# Tuning a minibinder against a SpoIIAA-like protein

The target is a SpoIIAA-like protein from Flavobacteriaceae.

Target sequence: MKSTPLATLDIDFATVKIYEHYVISQIKEGIVFEKKHLAKFHEIFETYYTGKPFVSIADRKNDYTIKPNMYMEQKFPSLVGIGVICYSEASYNISLFEQKFFKGNFSAFYSLKECISWAESIITKDNSKQ

Starting binder: NEEEKIKVKEEFKEELKKKIKEVPNATKLDKLDILHEVFVIFMKKYPGNPELAEVAMDTMMDVFKEVKKQ

Predicted complex (target, then binder):
Amino acid sequence: MKSTPLATLDIDFATVKIYEHYVISQIKEGIVFEKKHLAKFHEIFETYYTGKPFVSIADRKNDYTIKPNMYMEQKFPSLVGIGVICYSEASYNISLFEQKFFKGNFSAFYSLKECISWAESIITKDNSKQ
Amino acid sequence: NEEEKIKVKEEFKEELKKKIKEVPNATKLDKLDILHEVFVIFMKKYPGNPELAEVAMDTMMDVFKEVKKQ
Repeated sequence: MKSTPLATLDIDFATVKIYEHYVISQIKEGIVFEKKHLAKFHEIFETYYTGKPFVSIADRKNDYTIKPNMYMEQKFPSLVGIGVICYSEASYNISLFEQKFFKGNFSAFYSLKECISWAESIITKDNSKQ
Repeated sequence: NEEEKIKVKEEFKEELKKKIKEVPNATKLDKLDILHEVFVIFMKKYPGNPELAEVAMDTMMDVFKEVKKQ
């Protein structure tokens, strides 16, 4: 069956699509990502991913700002990776710099398909750890 | 061209100094946040010119290494 999200959440700053082992977020145009937004994502992660390894996928179709310290504060127990889907070379290069602030699996892609494939590989490797 | 690359590097550093000066008692984290902000601005400045975008990225990396030493 083609993947259908388990839930779709329209919150004030983003659309969030919940899948079994990855979550795809699309933040709205012009948002400056702050601690309050991270706290909301953590509430969502608690609801759907407590005790379940997952990858967070940022679909950067819209232009928004995120400061490096938000990645340094991204500490959720079952979060095993961050994937970023980029729609320009500028966005891709910005993501490579942002990677330096996240302690863990972080990768940028030009397509959803590649990003999901990577996320699934991360989940498979995590399940194989003793 | 070499003159344009030098201008990109100088403009990047000047913008960075300007923004850091605007934050009294800027911490290491403040400087990294500002570096990111300047980098975002410069990645959007040179559409269709990857050589100049690369100069901006190289400049960002040099500054990043310098800030980490602090």

All structures and effects described here come from computational prediction, and none has been confirmed by experiment.

## F39L

The first mutant, F39L in the binder's second helix, is predicted to bind about as tightly as the starting design, which remains our reference. F39 rests against target N93, I94 and F97. The smaller leucine loses N93, while binder H36 picks up target I94, which may offset the loss.

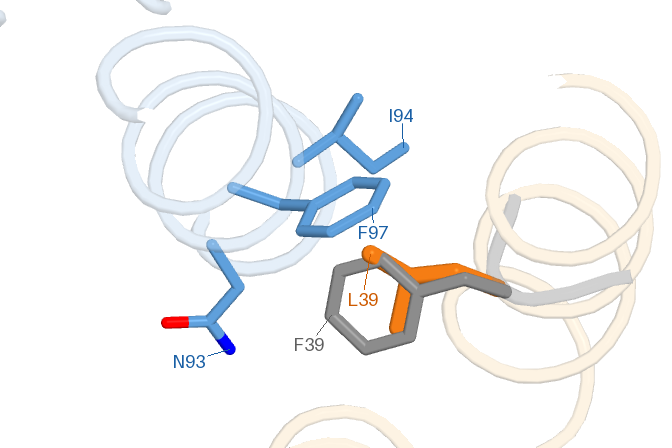
F39L, with the old side chain in gray, the new one in orange and target N93, I94 and F97 in blue. Dashes in these pictures mark polar contacts in a single prediction; the text counts only contacts that most of the models share.

## H36Y

Predicted binding is essentially unchanged by H36Y, a turn earlier on the same helix. Histidine touches target P68 and F97 and hydrogen-bonds to E98. Tyrosine keeps these, reaches target K67 and I94, and hydrogen-bonds to the backbone of I66. The extra contacts bring no clear benefit, so histidine stays.

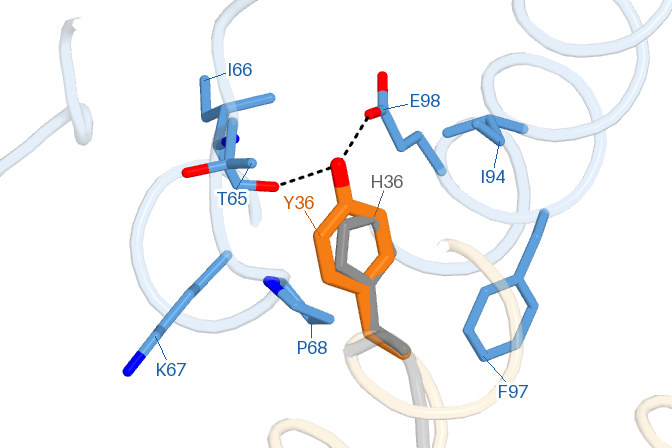
H36Y among target I66, K67, P68, I94, F97 and E98.

## V40R

V40R, also in helix 2, leaves predicted affinity about where it was. Arginine preserves valine's contact with target I94 and adds a salt bridge to target D63. The cost of ordering and desolvating a long, charged side chain may cancel that gain, and the reference keeps valine.

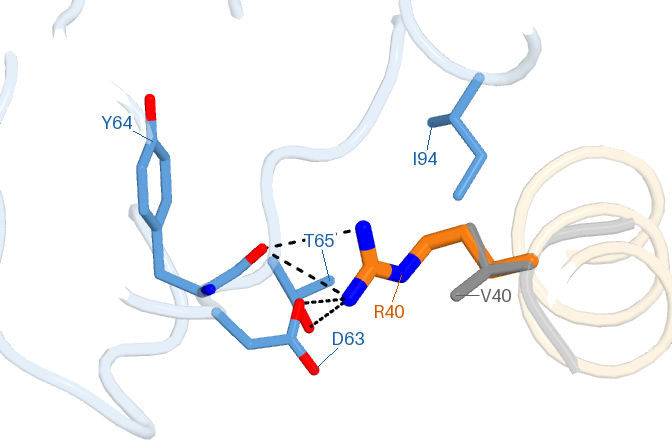
V40R beside target D63, Y64, T65 and I94.

## F39Y

The F39Y mutant is predicted to bind more weakly and is set aside. It has no reliably modelled pose, so its contacts are unknown. One possibility is that the added hydroxyl fits poorly where phenylalanine meets target N93, I94 and F97.

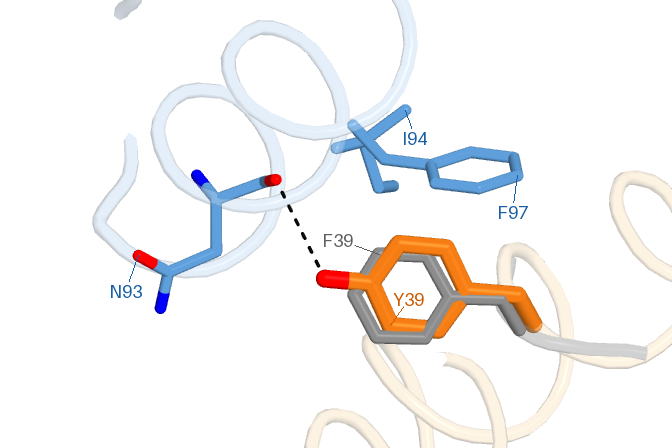
F39Y with target N93, I94 and F97.

## L29I

Substituting L29I in helix 2 makes little difference to predicted binding. Both isomers lie against target N69, suggesting that this contact is indifferent to where the side chain branches. Leucine is retained.

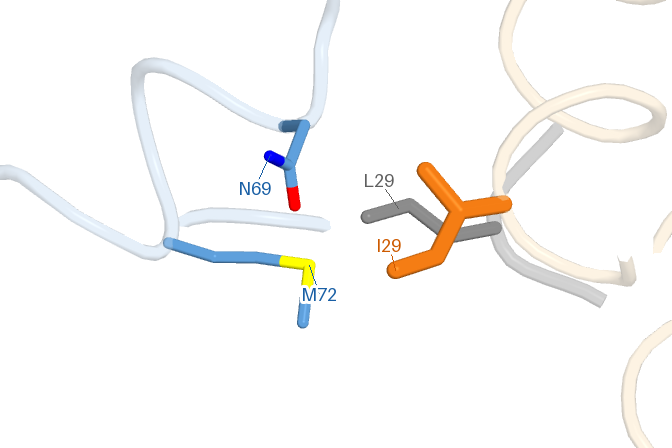
L29I near target N69 and M72.

## M43Y

Weaker binding is predicted for M43Y, farther along helix 2, and the reference stands. Methionine fits against target A90, N93 and I94. A rigid ring may follow that surface less well than a flexible chain, though the mutant's placement is too uncertain to tell.

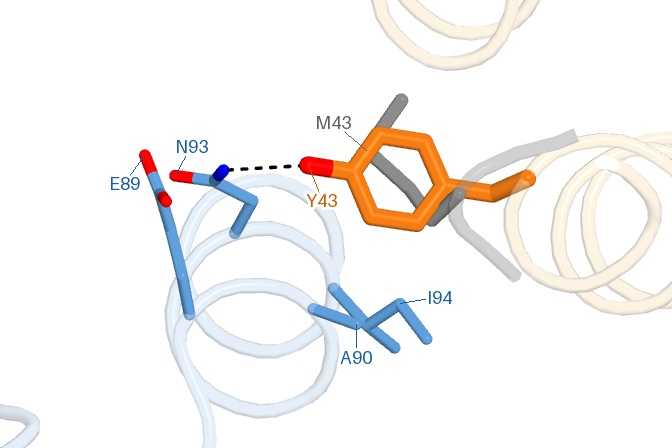
M43Y alongside target E89, A90, N93 and I94.

## M60Y

In the binder's third helix, M60Y lowers predicted affinity and is not kept. M60 is among the nonpolar side chains surrounding target F97. Tyrosine could crowd this cluster, but there is no dependable pose against which to check the idea.

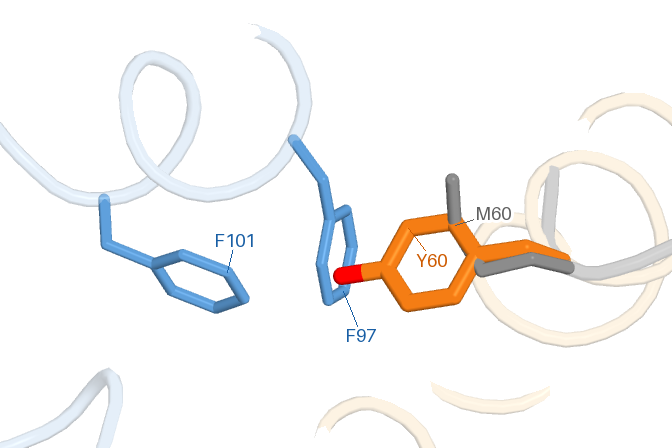
M60Y laid onto the earlier design's pose, with target F97 and F101.

## L32Y

With L32Y in helix 2, the binder is predicted to bind far more tightly, and this mutant becomes the reference. Leucine touches only target F101, whereas tyrosine spans F101 and P68. Aromatic rings pair well with both phenylalanine and proline, so bridging them plausibly steadies the helix.

Nearby, binder D33 and H36 gain hydrogen bonds to the target backbone at N69 and I66, respectively. Binder M43 loses contact with target N93.

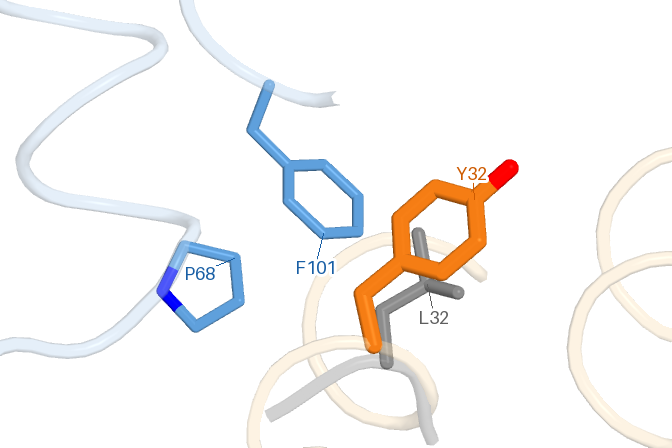
L32Y with target P68 and F101.

## E37D

E37D is predicted to tighten binding further, and it joins L32Y in the reference. Glutamate at this helix 2 position has no consistent partner, but aspartate forms a salt bridge with target K67. The charge is the same, so the benefit probably comes from a shorter, less mobile side chain holding it in a suitable place.

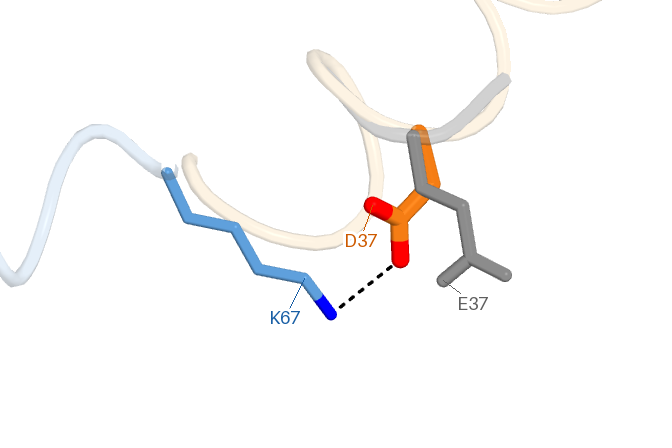
E37D beside target K67.

## M43A

The M43A mutant is predicted to bind far more weakly and is dropped. Alanine still touches target I94 but gives up methionine's contact with A90. Although some contacts appear elsewhere, binder M57, M60 and M61 lose target N93, F97 and K100, respectively. A longer side chain at position 43 thus seems to help seat helix 3 as well.

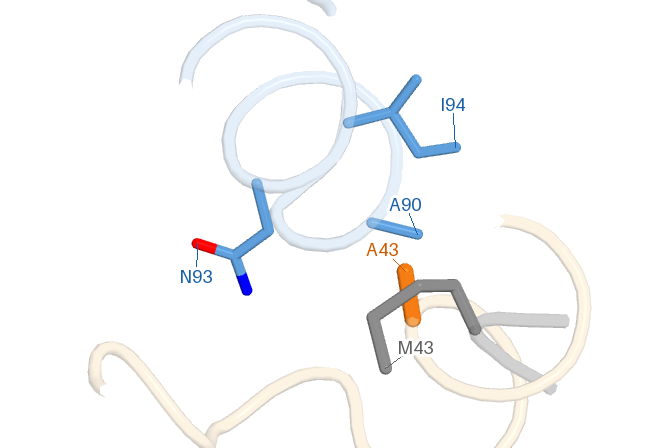
M43A with target A90, N93 and I94.

## V40F

Predicted affinity falls sharply with V40F, so valine stays. Phenylalanine keeps the contact with target I94 and adds T65, which does not explain the decline. Since arginine was tolerated in the starting design, the difficulty may be the ring's rigid bulk more than its length.

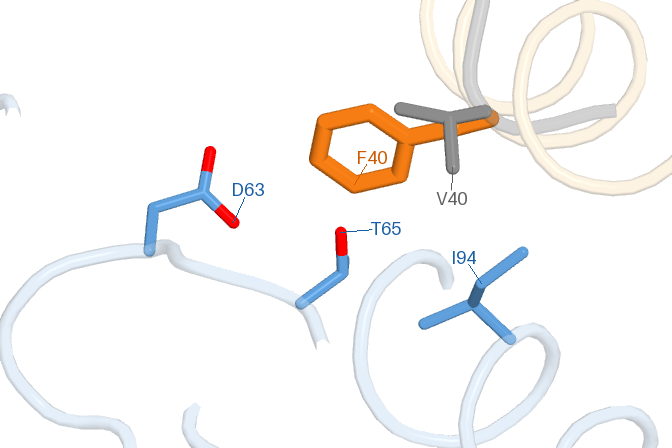
V40F near target D63, T65 and I94.

## M43W

Much weaker binding is also predicted for M43W, which is discarded. Tryptophan touches target A90 and S91 in place of A90 and I94. Binder F39 loses target N93 and F97, binder V40 loses target I94, and binder E54 ends up near the like-charged target E89. The large ring appears to push the binder out of its previous alignment.

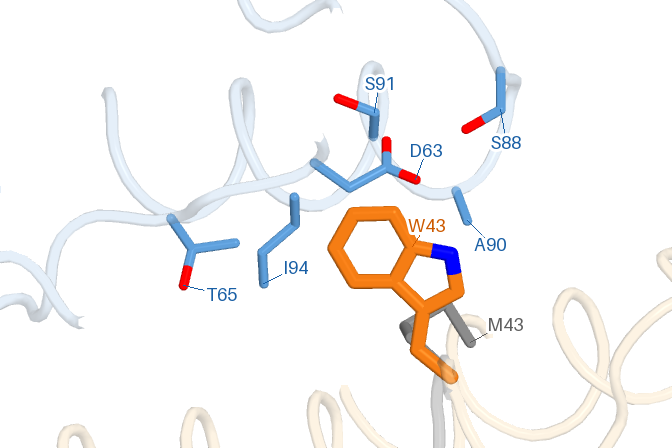
M43W, with the old binder laid onto the new pose, near target S88, A90, S91 and I94.

## Y32F

Removing the tyrosine hydroxyl through Y32F gives a mutant predicted to bind more weakly, so Y32 remains. Both rings contact target P68 and F101. The comparison suggests that the hydroxyl contributes something, but the contacts do not reveal what.

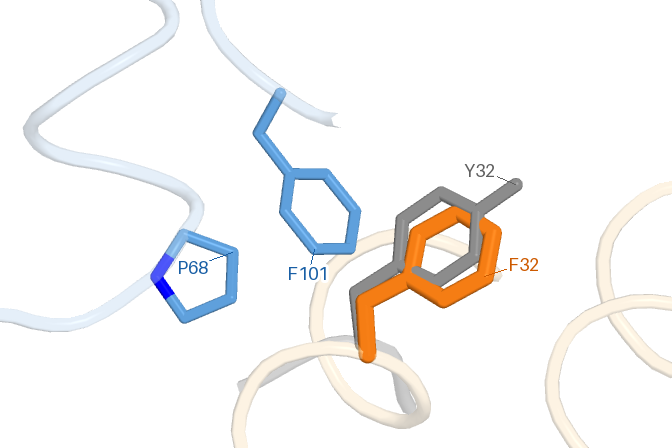
Y32F alongside target P68 and F101.

## F39L with Y32 and D37

F39L, now made in the reference carrying Y32 and D37, is predicted to bind much more weakly and is rejected. Leucine holds on to target F97 but loses both N93 and I94. Binder D33 also loses its hydrogen bond to the target N69 backbone, and helix 3 contacts rearrange.

The same substitution was neutral in the starting design. Tolerance can depend on the surrounding sequence, perhaps here because the newer interface relies more on the reach of F39.

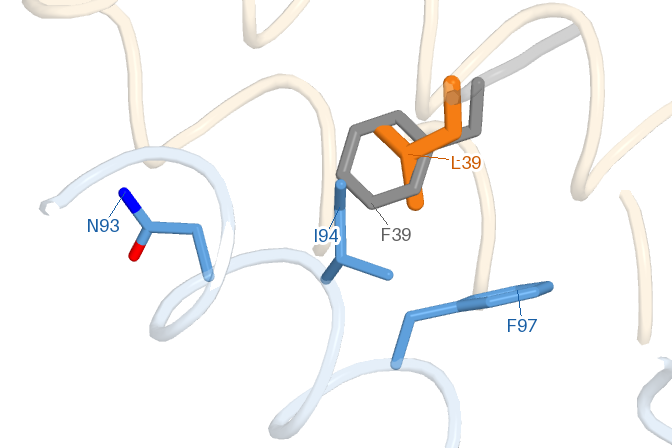
F39L shown with target N93, I94 and F97.

## M60F

M60F brings a large drop in predicted affinity, and methionine is kept. The new ring still touches target F97, but binder L35 loses its own contact with that residue, and binder H36 no longer packs against target E98. Together with M60Y, this suggests that an aromatic ring here disturbs the fit around target F97.

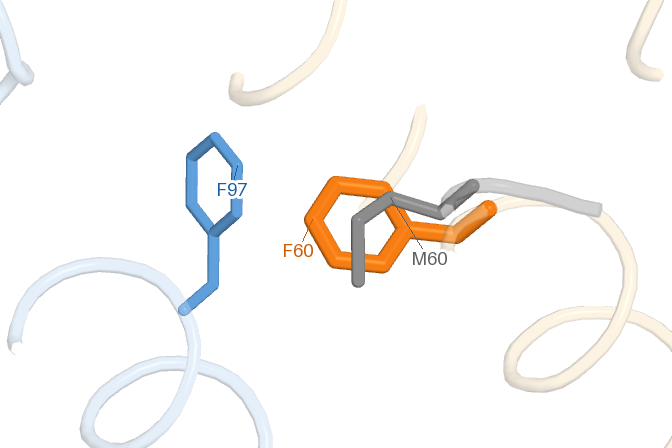
M60F next to target F97.

## M43Q

The M43Q mutant is predicted to bind more tightly and becomes the reference. Glutamine preserves methionine's contacts with target A90 and I94, and it also reaches N93 and hydrogen-bonds to it. Unlike alanine, tyrosine or tryptophan, it resembles methionine in length and flexibility. That likely maintains the fit while giving the target's asparagine a polar partner.

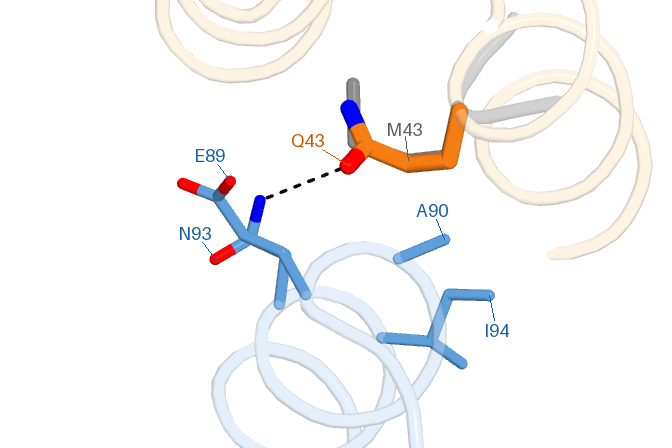
M43Q among target E89, A90, N93 and I94.

## D37E

Restoring the original glutamate with D37E is predicted to weaken binding greatly, so aspartate stays. D37 forms a salt bridge with target K67, while the mutant cannot be placed reliably enough to assign contacts. The result agrees with E37D and supports the inference that side-chain length matters for this charge pair.

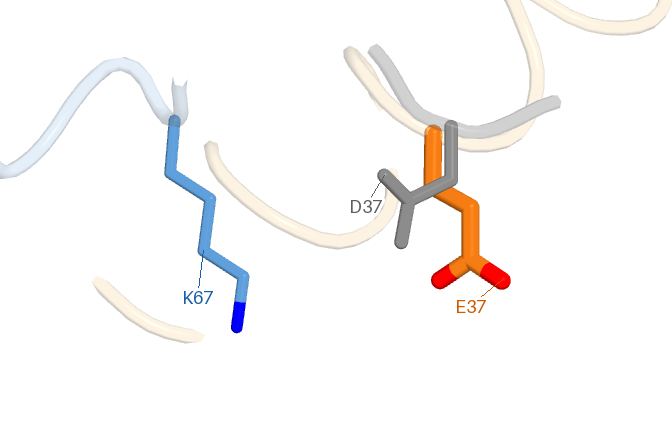
D37E with target K67.

## The design with L32Y, E37D and M43Q

The best design overall carries L32Y, E37D and M43Q, all on helix 2. It is predicted to bind far more tightly than the starting binder, and its interface is modelled with confidence.

Final binder: NEEEKIKVKEEFKEELKKKIKEVPNATKLDKYDILHDVFVIFQKKYPGNPELAEVAMDTMMDVFKEVKKQ

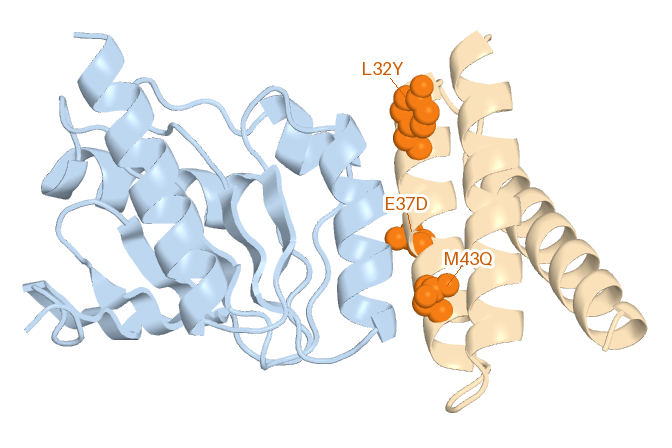
The final complex, with the target in pale blue, the binder in pale orange and the side chains changed by L32Y, E37D and M43Q as orange spheres.

## What this target wants from a binder

The predictions favor a nonpolar core against target I94, F97 and F101. Binder L35, F39, M60 and F64 gather around target F97, binder V40 covers target I94, and a tyrosine at binder position 32 bridges target P68 and F101, outperforming both leucine and phenylalanine.

Around that core, they favor polar side chains of matching reach: a short aspartate at binder position 37 for target K67, and a flexible glutamine at 43 for target N93. Binder D33 and H36 hydrogen-bond to the target backbone, H36 also bonds to target E98, and binder K44 pairs with target D63, although D33 and K44 were never varied.

The substitutions to avoid, according to these predictions, are aromatic rings at binder positions 40, 43 and 60, alanine at 43, glutamate at 37, and tyrosine at 39, along with leucine at 39 once Y32 and D37 are present. Extra contacts alone, as with H36Y and V40R, need not improve predicted binding. The favored substitutions add an interaction while leaving the packing around target I94 and F97 intact.